The target is a bacterial transcriptional regulator of the Lrp/AsnC family.

Target sequence: MDDLDVTLIGLFAAEPRIGVLEASRRLGVARGTVQARLDKLVARGVITGWGPDLDPEALGYPVTAFLTLEIRQGSGHDSVAAHLARIAEVLEAFTITGAGDMWCRVVARSNTDLQRVIDLVLGDEGIVRSTTVIALARQVPYRVLPLARA

Its site combines a helix, bearing N111, Q115, I118, D119 and L122, with a strand running from V128 to I134 and the adjoining loops. The starting design was a 67-residue minibinder.

Starting sequence: SRPPRSITVVYPRDEDDASRVLLFANDEEAPELVGEFPATEEGREEFRRAFSELLDELLAELRRRRA

The predicted pose of the binder on its target:
Amino acid sequence: MDDLDVTLIGLFAAEPRIGVLEASRRLGVARGTVQARLDKLVARGVITGWGPDLDPEALGYPVTAFLTLEIRQGSGHDSVAAHLARIAEVLEAFTITGAGDMWCRVVARSNTDLQRVIDLVLGDEGIVRSTTVIALARQVPYRVLPLARA
Amino acid sequence: SRPPRSITVVYPRDEDDASRVLLFANDEEAPELVGEFPATEEGREEFRRAFSELLDELLAELRRRRA
Repeated sequence: MDDLDVTLIGLFAAEPRIGVLEASRRLGVARGTVQARLDKLVARGVITGWGPDLDPEALGYPVTAFLTLEIRQGSGHDSVAAHLARIAEVLEAFTITGAGDMWCRVVARSNTDLQRVIDLVLGDEGIVRSTTVIALARQVPYRVLPLARA
Repeated sequence: SRPPRSITVVYPRDEDDASRVLLFANDEEAPELVGEFPATEEGREEFRRAFSELLDELLAELRRRRA
């Protein structure tokens, strides 16, 4: 990635609704150059999407919890992952090393609702244990932009 | 007793244990078994109440620390 690519990523991150024409004017480069660079970043998988950033709390999901899951020996992790993917409140999940087999981030509307979400997660017979901790305060929000400038 | 730091739910998924759920409250020292709940509609409802009480206790401790 060169300096123009980094500048374009920063510009479109800061002003997602800026058009290619206005971006080209601000950067002093041809409109076709801006479009070609953006297309290349998409094709390389550096830019994965153009959607708005969403806040779970503003969507009515202020509770965040982290679950560590143990999966029964002989069960497929892919089957459990497919199960988790069908649950809207499961925002991300990973197979991990250490004491558990998978880790996931979940959100809920309330304490009572969190129990419902955990029941949904544990609805797969391949999951034999879950341990729940609650997020207190988001100290660093998820973001990737600083990596583009490294 | 000390307030919980986390909550563990165990579904013992072998043939004998598939019919119940275990609920643990974990503090800094050790897990404590809070209850065993059969896989019946009544047992699931009892589990939900016990889990909600633990979660409320956990969140109340967090509020005390934030006050």

The binder's first strand paired with the target's strand through backbone hydrogen bonds, while its helix lay against the target's helix and reached I134 and L136. All structures were modeled, so every effect on binding is a prediction, not a measurement.

## Step 1: F47Y

F47, on the binder's helix, only grazed the target's Q115 and D119. With tyrosine there, predicted binding was improved. Y47 hydrogen-bonded to D119, suggesting that the added hydroxyl gave a loosely placed ring a polar partner. Elsewhere, binder L59 settled against I134 and D56 lost its bond to N111. The mutation was kept.

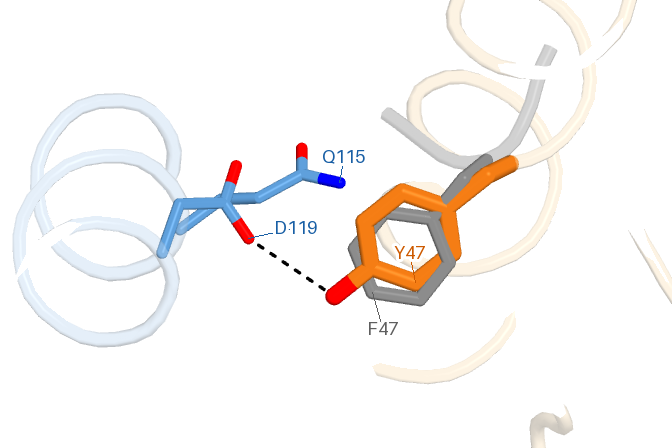
F47Y beside target Q115 and D119, with the old side chain gray, the new one orange and target residues blue. Each close-up shows one of several predicted models, with close polar atoms joined by dashes; the text counts only contacts that most of the models share.

## Step 2: S52Q

The helix residue S52 made slight contact with target Q115. Glutamine was predicted to stabilize the complex and was carried forward. Its longer side chain apparently bridged a gap that serine could not, hydrogen-bonding to both Q115 and the backbone of target N111.

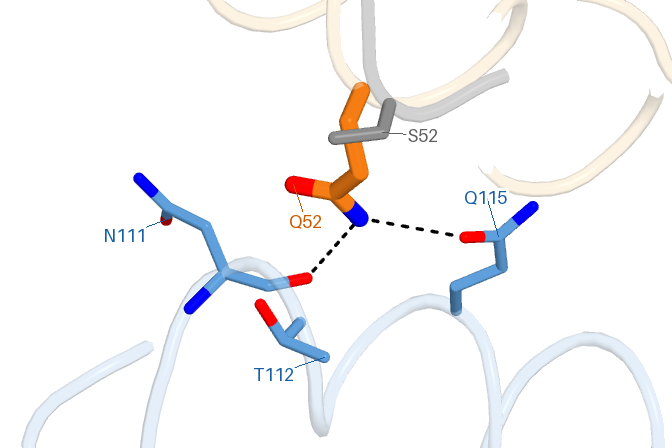
S52Q with target N111, T112 and Q115.

## Step 3: L59I

Farther along the helix, L59 lightly touched target N111, I134 and L136. Isoleucine left predicted binding essentially unchanged. It brushed only N111, so these light contacts probably contributed little. Leucine stayed.

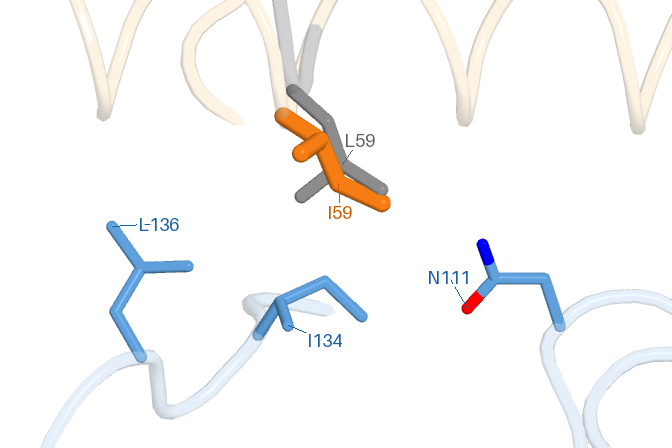
L59I with target N111, I134 and L136.

## Step 4: R13D+D14S

In a binder loop, R13 hydrogen-bonded to the target backbone at L122, D124 and I127 and lay against E125; D14 had no lasting contact. The pair scored about level with the best design so far and was not adopted. D13 formed a salt bridge with target R72, while S14 remained free. Gains may have offset losses, which included the bonds from Y47 to D119 and Q52 to Q115.

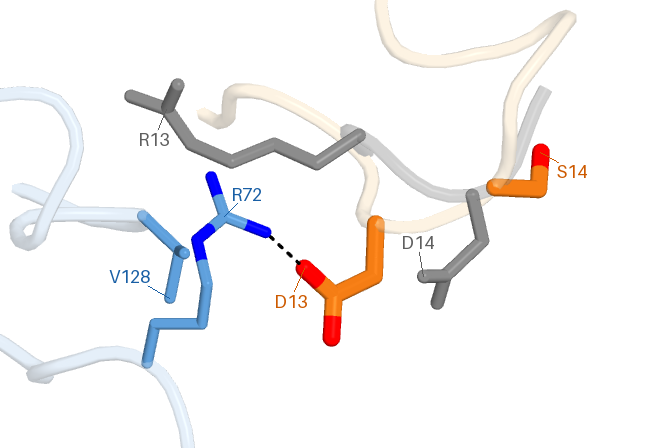
R13D+D14S near target R72 and V128, with the old binder laid onto the new pose.

## Step 5: I7V+T8S

On the pairing strand, I7 shared a backbone hydrogen bond with target T132, and T8 bonded to T131 and rested on R129. The double mutant was superior by the score and was retained. V7 and S8 preserved both bonds, although the packing on R129 disappeared. Along the helix, R48 and L55 gained backbone hydrogen bonds with target Q115 and N111, while L55 lost some packing. Smaller strand residues may have let the binder reseat, but neither mutation was tested alone.

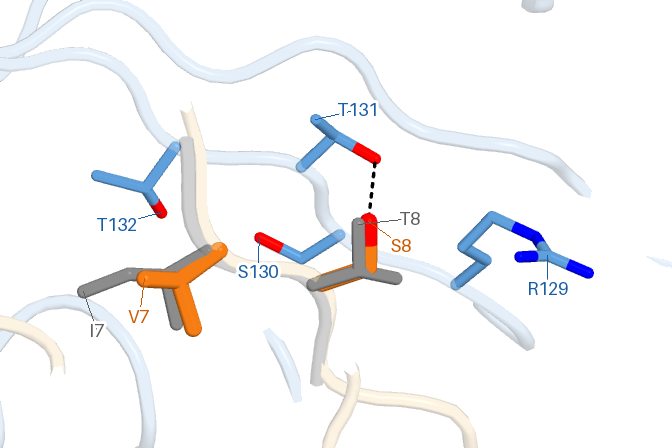
I7V+T8S along target R129, S130, T131 and T132.

## Step 6: Q52M

Binder Q52 hydrogen-bonded to Q115 and the N111 backbone and packed against T112. The methionine variant was predicted to bind much more weakly and was discarded. M52 lay against N111 and T112 but made neither bond, and binder L55 and D56 also lost bonds to N111. Since methionine has similar reach, the position seems to need glutamine's polar amide as well as its length.

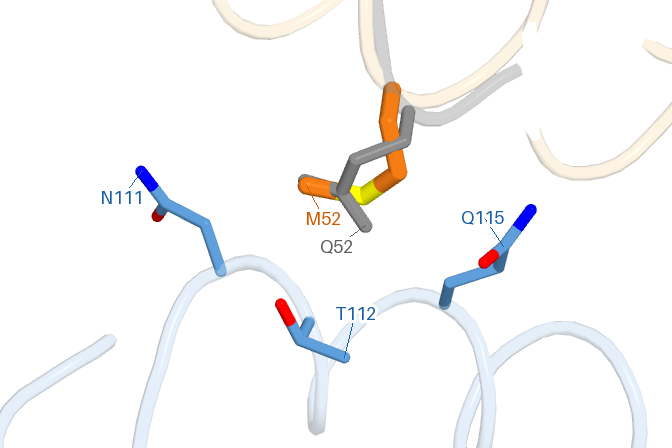
Q52M with target N111, T112 and Q115.

## Step 7: N26V

N26, on the binder's second strand, just reached target T131. Valine reduced predicted binding, so asparagine remained. V26 had no persistent target contact, and the loss of so faint a touch does not readily explain the result.

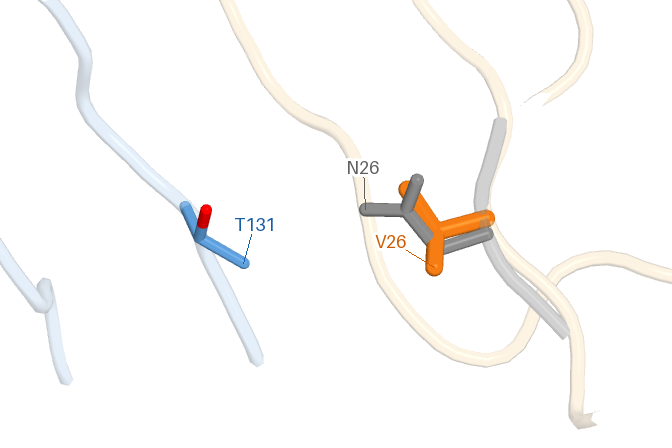
N26V near target T131.

## Step 8: R48K

The helix residue R48 packed against target Q115 and shared a backbone hydrogen bond with it. Lysine made little difference to predicted binding. K48 kept the bond without the packing, suggesting that another long, positive side chain could serve. Arginine was left in place.

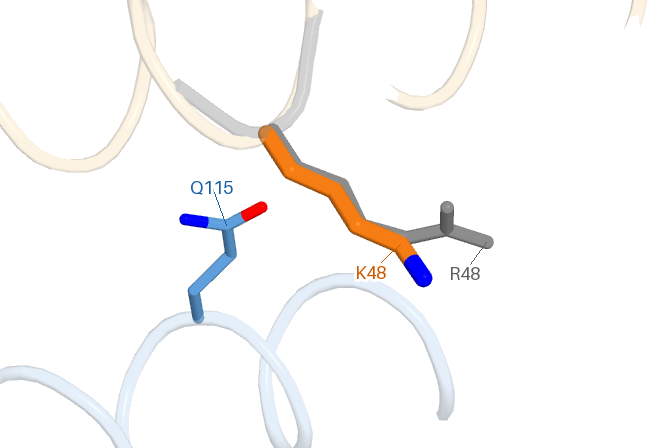
R48K beside target Q115.

## Step 9: V7Q+L59W

Binder V7 paired with the backbone of T132, and L59 now rested on I134. This combination was far inferior by the score and was dropped. No reliable binding arrangement emerged. Tryptophan may have crowded the surface near I134, or glutamine may have suited the strand less well than valine; their effects could not be separated.

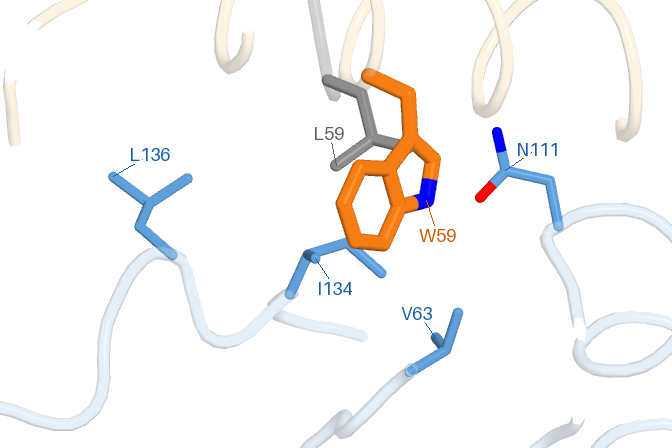
L59W, from the double mutant, with target V63, N111, I134 and L136.

## Step 10: R48L

R48, with its packing and backbone bond to target Q115, was next replaced by leucine. The change was predicted to destabilize the complex and was not kept. L48 preserved both contacts, but Q52 lost its bond to Q115, while binder R44 formed a salt bridge with D119. Given that lysine was tolerated, a positive charge near the acidic D119 may be useful at position 48.

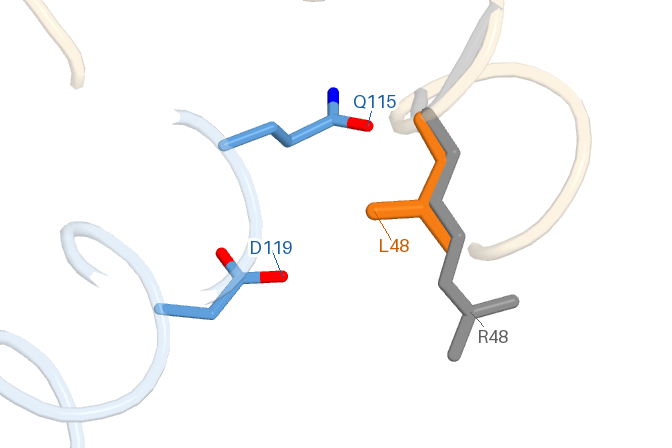
R48L with target Q115 and D119.

## Step 11: Y47H+L55M

On the helix, Y47 bonded to and packed against target D119, while L55 lay on Q115 and shared a backbone bond with N111. Predicted binding was sharply reduced, and the pair was rejected. H47 only skimmed Q115 and D119, M55 packed on I134, and Q52 and D56 lost their hydrogen bonds to the target. The polar network between the helices apparently unraveled, though either mutation could have been responsible.

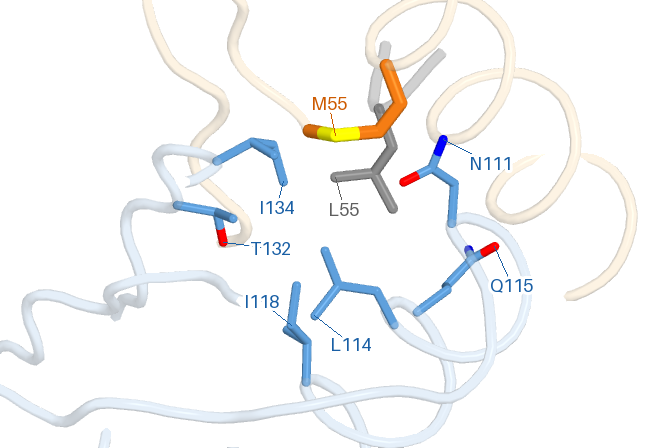
L55M, from the double mutant, with target N111, L114, Q115, I118, T132 and I134.

## Step 12: Y11L+F51E

Y11, on the pairing strand, covered target L122 and bonded to the V128 backbone; F51, on the helix, packed against Q115 and I118. The variant was predicted to bind far more weakly and was set aside. Its position on the target could not be modeled with confidence. Removing both rings, while placing a negative charge near the nonpolar I118 and acidic D119, plausibly disrupted the interface's center.

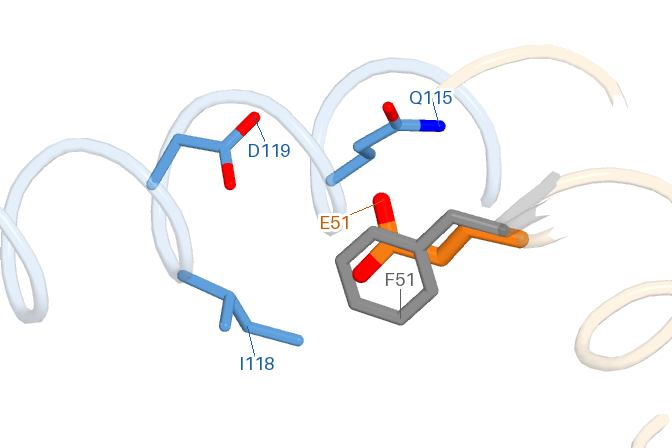
F51E near target Q115, I118 and D119, with the variant laid onto the earlier design's pose.

## Step 13: P31E

P31, on the binder's third strand, had no regular contact with the target. Glutamate improved predicted binding and joined the best design so far. E31 formed a salt bridge with target R129, so the gain probably came from pairing opposite charges at a previously unused position.

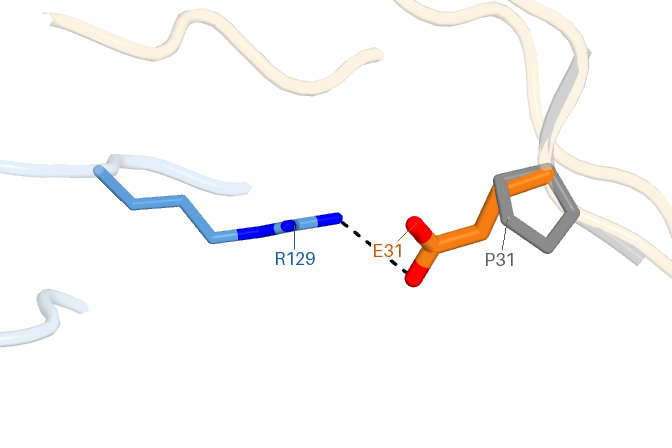
P31E beside target R129.

## Step 14: L55K+D56E

Binder L55 packed on Q115 and shared a backbone bond with N111, to which the neighboring D56 also bonded. Together, the mutations were predicted to destabilize the complex greatly, and neither was kept. K55 touched N111, L114 and I134 and bonded to Q115, while E56 still bonded to N111. However, the bonds from Y47 to D119, R48 to Q115 and Q52 to N111 vanished. A charge among nonpolar side chains may have been costly, although lysine was not tested separately.

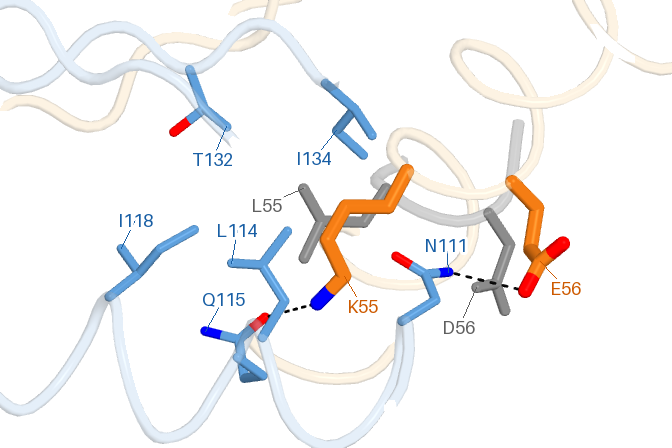
L55K+D56E with target N111, L114, Q115, I118, T132 and I134.

## Step 15: V9I

In the pairing strand, V9 packed on target L122 and bonded to the S130 backbone. Isoleucine was inferior by the score, so valine stayed. I9 kept both contacts, while Y11 gained packing on V128 and R13 lost it on E125. The extra carbon may have nudged a closely fitted strand, but the contacts gave no clear cause.

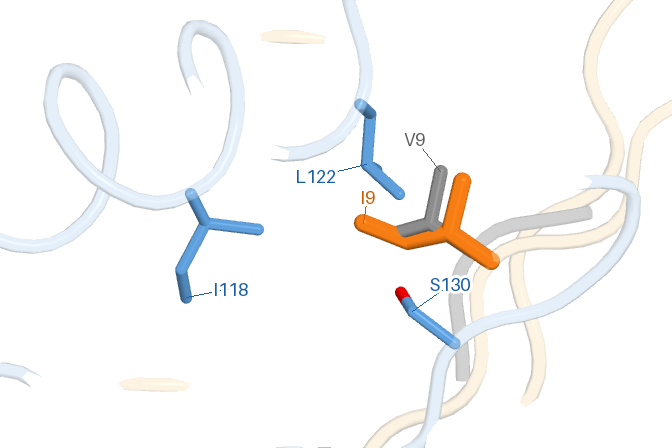
V9I with target I118, L122 and S130.

## Step 16: D27T

The binder loop residue D27 made no sustained contact with the target. Predicted binding was about the same with threonine, which was not adopted. T27 also stayed clear of the target, consistent with a position outside the interface.

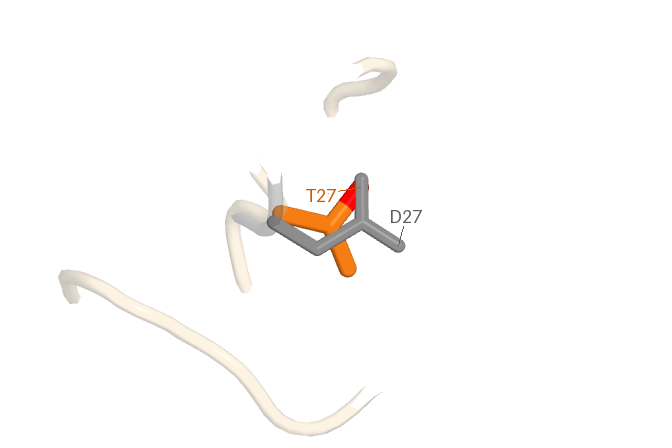
D27T, with no target residue close enough to be drawn.

## Step 17: P4V+L62G

P4 lay in a binder loop without a steady target contact, and L62, late in the helix, packed on target L136. The double mutant was predicted to bind more tightly and was kept. V4 remained uninvolved and G62 hardly reached L136, but binder L55 gained packing on I118. A small shift of the helix might account for the improvement, which could not be assigned to either mutation.

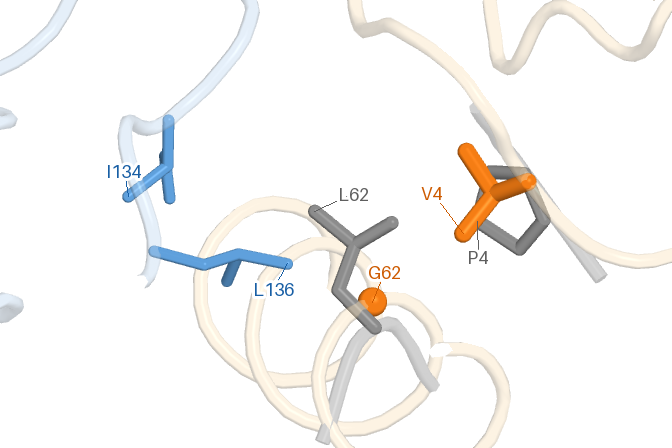
P4V+L62G, shown with target I134 and L136.

## What the predictions favor

The best design overall came from step 17. It carried P4V, I7V, T8S, P31E, F47Y, S52Q and L62G, and was far superior to the start by the score, with a confidently modeled interface.

Final sequence: SRPVRSVSVVYPRDEDDASRVLLFANDEEAEELVGEFPATEEGREEYRRAFQELLDELLAEGRRRRA

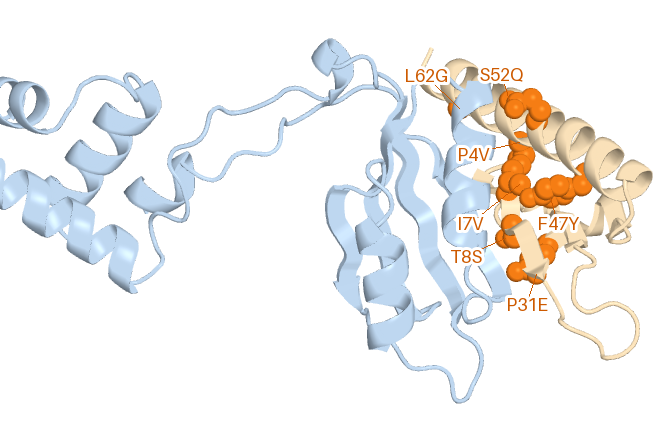
The final complex, with the target pale blue, the binder pale orange and side chains that differ from the start as orange spheres.

The predictions favor a binder strand whose positions 7, 9 and 11 pair with the backbone of target T132, S130 and V128. Valine at 7 with serine at 8 suited this strand, and valine was preferred to isoleucine at 9. Nonpolar contact came from binder V9 and Y11 on L122, F51 and L55 on I118, and L58 and L59 on I134.

Around this core, the models favor polar side chains that reach specific target partners: tyrosine at 47 for D119, glutamine at 52 for N111 and Q115, and glutamate at 31 for R129. Position 48 accepted arginine or lysine, whereas a large side chain at 62 appeared dispensable.

Predicted binding argues against nonpolar replacements at 26, 48 and 52. On the less certain evidence of paired mutations, it also argues against charges at 51 or 55, tryptophan at 59, and changes that disturb the hydrogen bonds between the two helices.